# Minibinder variants against a Streptomyces carrier domain-containing protein

Target, a carrier domain-containing protein from Streptomyces: MFNGAANEAFSDVDGISRVIGAEMGDILSRVPLTPDEDFAASGGDSLRAVDLINRLVDRWHPVEGDAAERLRAALVTAVFDQATPGHLAAVVVAESRPPAT

Starting minibinder: SKERKKRIARLKFFIKELYKIIKVLSKYVGDEETFEEAEEIYFEFKDSDDEEELKEALIKLYNFVSKLLKKKRRKLREEFRRRRR

All structures and binding effects described here are computed predictions, not measurements.

## Helix 1 and target S46, L47 and F80

L18M, in binder helix 1, performs about the same as the starting design in silico. L18 only grazes target S46 and V50, so a similar nonpolar side chain may matter little, although the variant cannot be placed reliably on the target. The start remains the reference, the best design so far, on which each variant is built.

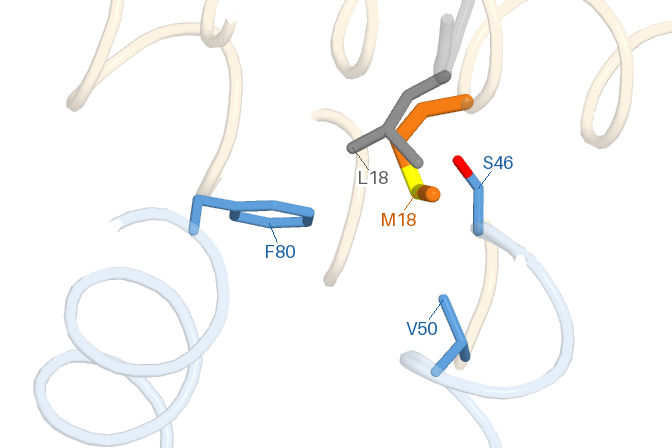
L18M near target S46, V50 and F80, with the old side chain gray, the new one orange and target residues blue. In every panel, a dashed line is a polar contact in that particular model; some don't hold up in repeat predictions, and the text doesn't count them.

The helix 1 swaps R10L, I21Q and L25Y together give a predicted weaker binder. In the reference, R10 lies against target F80 and D81 and hydrogen-bonds to their backbone, I21 contacts target S46 and L47, and L25 brushes L47. The variant's pose is uncertain, but leucine cannot supply those hydrogen bonds, and glutamine puts a polar group at a nonpolar contact.

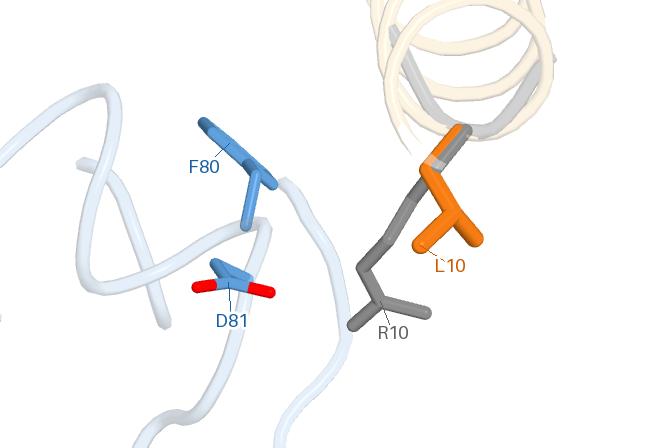
R10L beside target F80 and D81, with the variant laid onto the earlier pose.

R10E with I59V also underperforms in silico. No reliable pose emerges. Glutamate would bring negative charge toward target D81, while valine shortens the helix 3 side chain that meets target A73. Either could contribute.

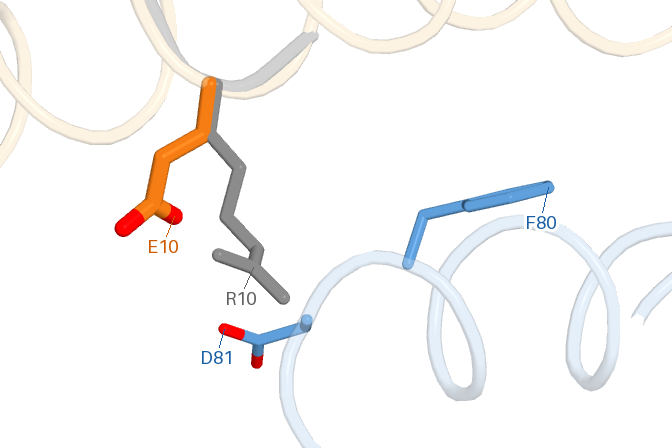
R10E beside target F80 and D81, with the variant overlaid on the earlier pose.

Pairing F14Y with E17F in helix 1 is expected to weaken binding. F14 rests against target F80, and E17 just reaches target S46. The added hydroxyl or the new ring may be hard to accommodate, but the pose is too uncertain to tell.

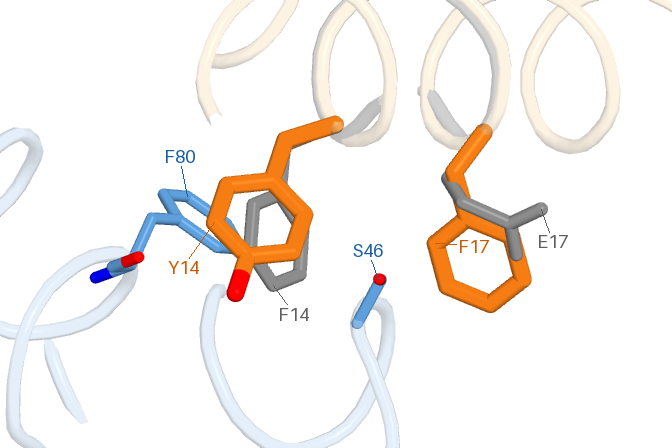
F14Y and E17F near target S46 and F80, superimposed on the earlier pose.

The combination of R10A, L18A and L58M underperforms the reference in silico. The alanines remove the R10 hydrogen-bonding group and trim L18, while methionine replaces a helix 3 leucine that contacts target V76 and F80. Lost contact surface is a plausible cause, though the new arrangement is unresolved.

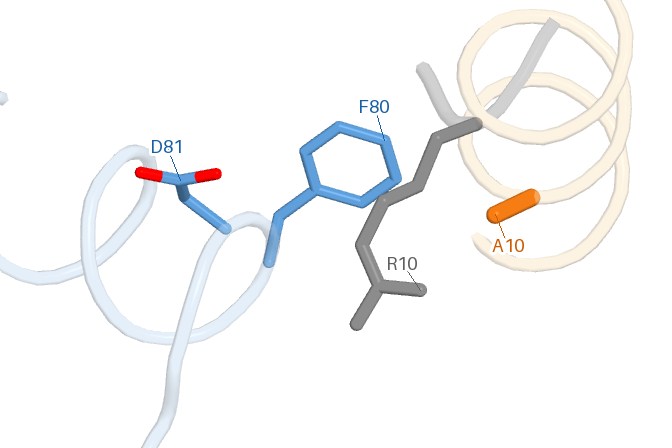
R10A with target F80 and D81.

## Helix 3 and the target surface around V50

With Y62F and V65A in helix 3, the design is expected to be a much stronger binder. Y62 sits against target V50, I53, R72 and V76 and hydrogen-bonds to N54. F62 gives up N54 and R72 and gains A49, leaving its ring among nonpolar partners. A65 keeps the contact V65 made with target V50.

Nearby, binder S66 gains a backbone hydrogen bond to target N54, binder L69 reaches target D51, and binder K70 meets N54, while binder L58 loses target F80. Removing a hydroxyl and some bulk may let the helix seat better, though neither swap is tested alone. This variant becomes the reference.

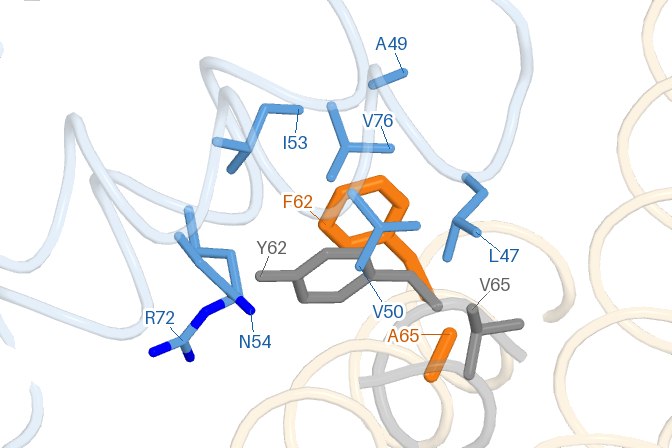
Y62F and V65A among target L47, A49, V50, I53, N54, R72 and V76.

N63H with L69K, both in helix 3, is predicted to be a far weaker binder. N63 has only a marginal contact with target R72, whereas binder L69 covers target L47, V50 and D51. The variant has no dependable pose. A charge against L47 and V50 is the likelier problem, even with acidic D51 close by.

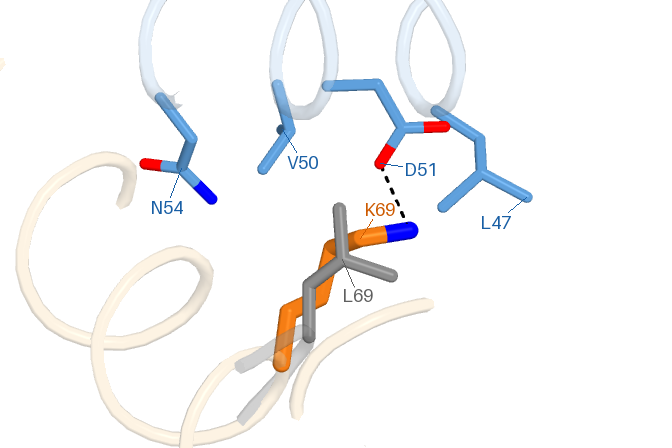
L69K with target L47, V50, D51 and N54.

F14W, F62W and L69S together underperform by a wide margin in silico. In this reference, F14 touches target S46 and F62 fills the nonpolar patch around target V50. Tryptophan could crowd either site, and serine removes the leucine's cover of target L47 and V50. The pose is uncertain, so these remain inferences.

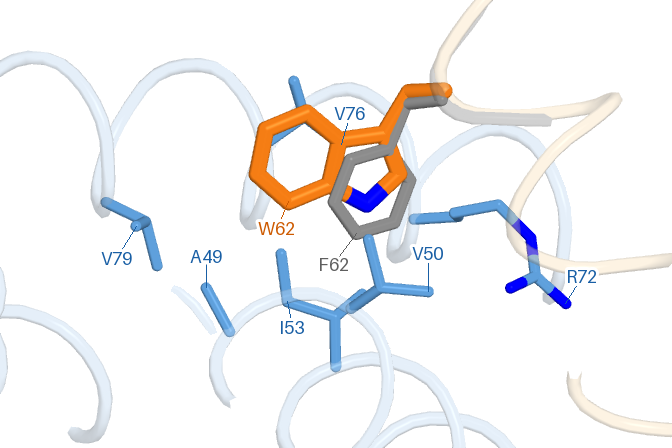
F62W with target A49, V50, I53, R72, V76 and V79.

Combining E17L with I59L is expected to give a much weaker binder. E17 is peripheral, near target S46, and I59 contacts target A73. Leucine branches differently from isoleucine and may fit poorly, but the known contacts do not explain so large a loss, and the variant cannot be placed reliably.

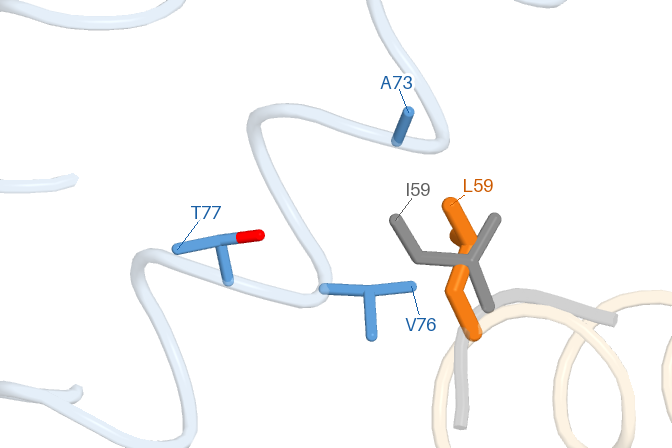
I59L with target A73, V76 and T77.

## Contacts with target F80, A73 and D51

F14M alone outperforms the reference in silico. Where F14 touches target S46, M14 lies against target F80. The flexible, nonpolar methionine may follow the face of that aromatic ring better than a rigid phenylalanine can. The swap is carried forward.

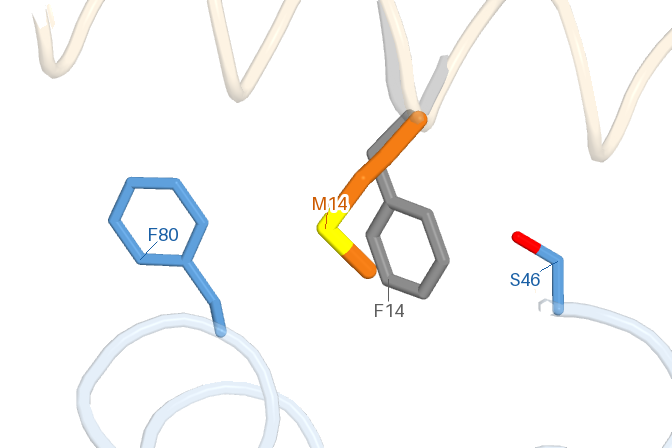
F14M with target S46 and F80.

L11I, one turn back along helix 1, is expected to make a far weaker binder. Both side chains contact target F80, so the contacts do not account for the drop. Isoleucine branches next to the backbone, which may disturb the helix or the local fit.

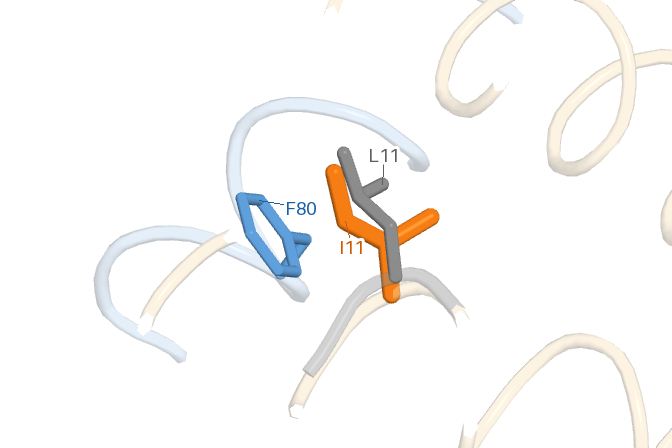
L11I beside target F80.

The helix 3 pair I59N and R73F underperforms heavily in silico. I59 now contacts target A73 and V76, whereas polar N59 only skims A73. Binder R73 forms a salt bridge with target D51, which F73 can touch but cannot pair with by charge. Either loss could matter.

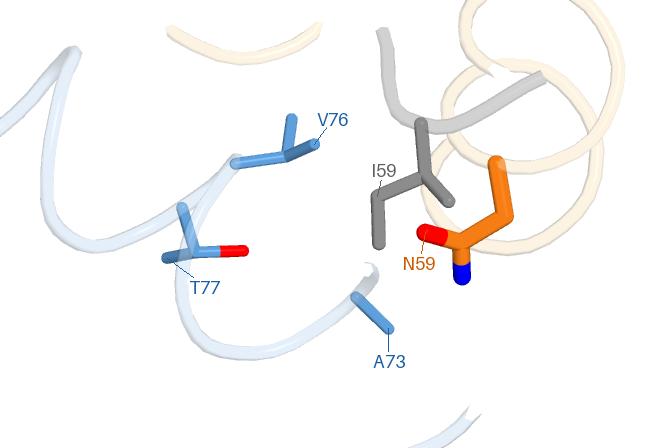
I59N with target A73, V76 and T77.

R10K with R73Q is expected to be a stronger binder. In the reference, R10 contacts target F80 without a hydrogen bond. K10 keeps the contact and donates a hydrogen bond to the F80 backbone, which may explain the gain. Q73 trades the salt bridge for a faint contact with target D51, so that bridge appears dispensable and the I59N swap becomes the likelier cause of the previous loss. Both new swaps enter the reference.

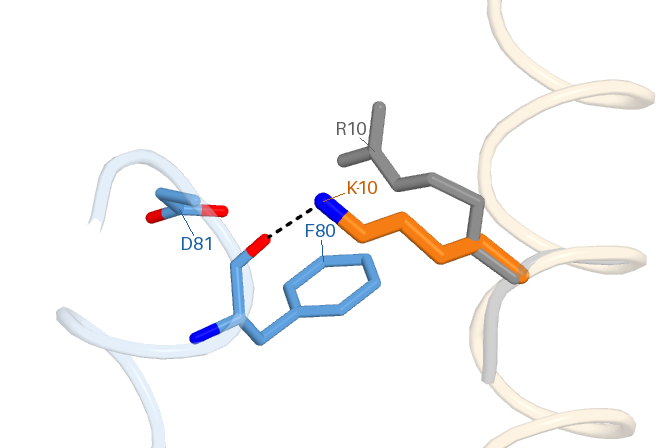
R10K with target F80 and D81.

## Target V76, N54 and the surrounding contacts

K10W with F62H gives a design predicted to bind much more weakly. W10 still meets target F80 but loses the backbone hydrogen bond. H62 retains target V50, I53 and V76 and loses A49. Its smaller, more polar ring probably suits this hydrophobic patch less well, though the swaps cannot be separated.

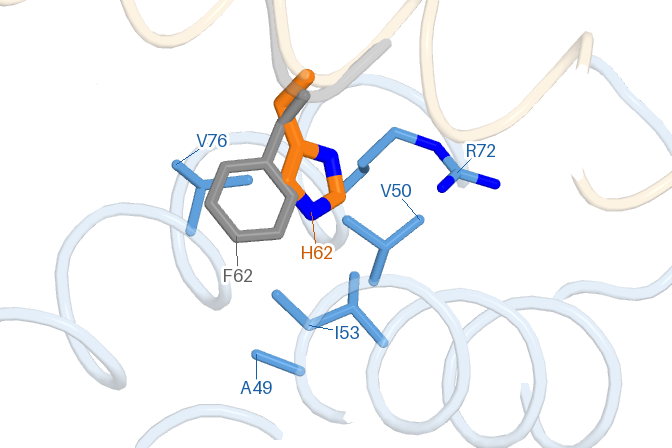
F62H with target A49, V50, I53, R72 and V76.

The helix 3 swaps F62M, N63R and L69V underperform in silico. N63 lightly touches target E69 and R72, and R63 forms a salt bridge with that glutamate. However, M62 loses target A49 and I53, and binder V69 loses target L47 and D51. The new charge pair apparently does not offset the reduced packing.

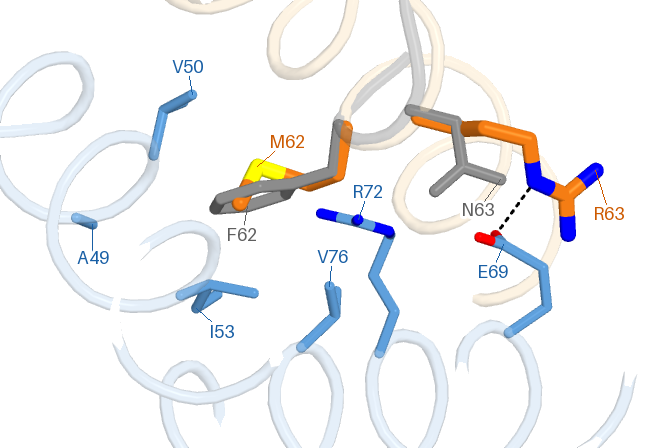
F62M and N63R with target A49, V50, I53, E69, R72 and V76.

Together, S26G, N63A and S66G outperform the reference in silico. Position 26, in helix 1, has no persistent target contact before or after. In helix 3, A63 keeps only a light contact with target R72. G66 loses the serine's side-chain hydrogen bonds to target N54 and R72 but retains the backbone bond to N54. The contacts offer no clear explanation, although smaller residues may allow a closer approach. All three swaps are kept.

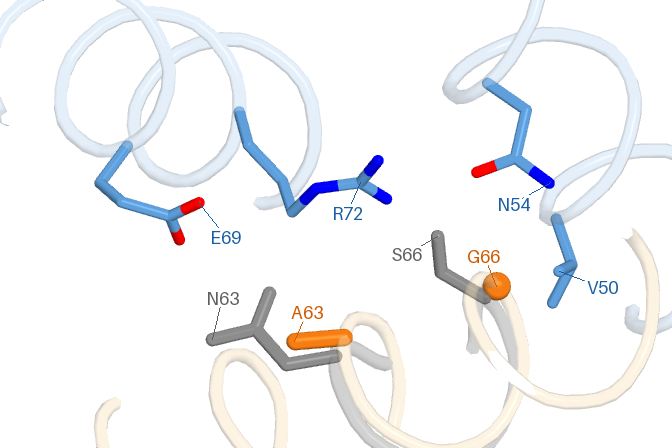
S66G and N63A with target V50, N54, E69 and R72.

L11K is expected to be a weaker binder. L11 rests on target F80, while K11 makes no lasting target contact. Binder F62 gains F80, but binder R7 loses it and binder L58 loses target V76. With L11I, this suggests that position 11 needs both the shape and the nonpolar character of leucine. The reference is unchanged.

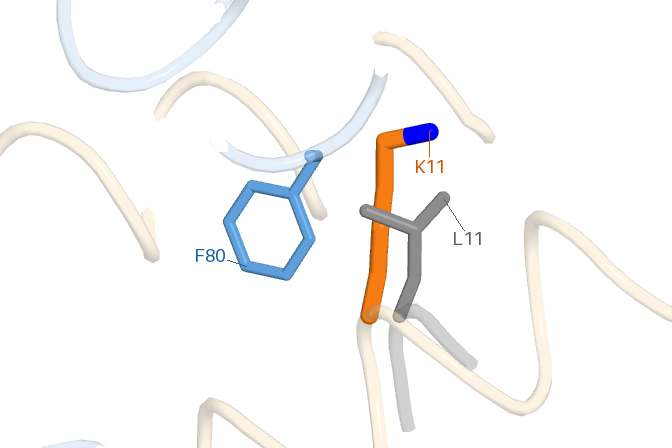
L11K beside target F80.

## The resulting interface

The best design carries R10K, F14M, S26G, Y62F, N63A, V65A, S66G and R73Q. It is expected to be a much stronger binder than the start, and its interface is modelled with confidence.

Final sequence: SKERKKRIAKLKFMIKELYKIIKVLGKYVGDEETFEEAEEIYFEFKDSDDEEELKEALIKLFAFAGKLLKKKQRKLREEFRRRRR

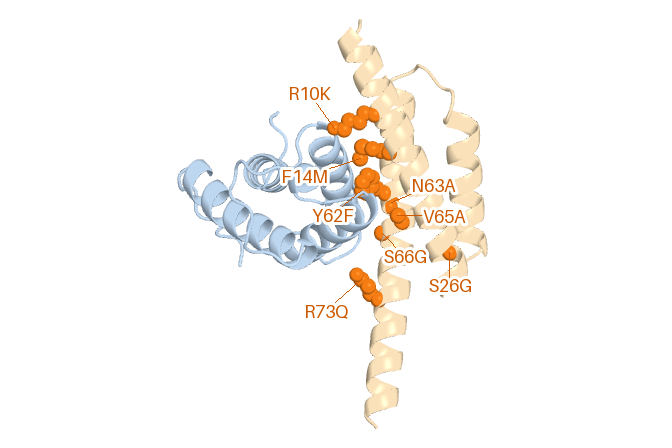
The final complex, with the target pale blue, the binder pale orange and side chains that differ from the start as orange spheres.

The predictions favor a largely nonpolar interface built from binder helices 1 and 3. Helix 1 surrounds target F80 with R7, K10, L11 and M14, and its I21 meets target S46 and L47. Leucine at 11 and methionine at 14 have support from single swaps. Lysine at 10 offers a donor to the target backbone.

On helix 3, the favored residue at 62 is phenylalanine, against target A49, V50, I53 and V76. It is flanked by aliphatic side chains: L58 on target V76, I59 on target A73 and V76, and L69 on target L47, V50 and D51. Small residues at 63, 65 and 66 accompany predicted gains, though only in combination. Polar contacts complete the interface: binder G66 bonds through its backbone to target N54, K70 pairs with target D58 despite the nearby like charge of target R72, and Q73 hydrogen-bonds to target D51.

The predictions disfavor isoleucine or lysine at binder position 11. Less directly, since these swaps come in groups, they argue against losing the basic residue at 10, larger rings at 14, replacing I59 or F62, and shortening or charging L69. A new salt bridge is not expected to make up for lost nonpolar packing.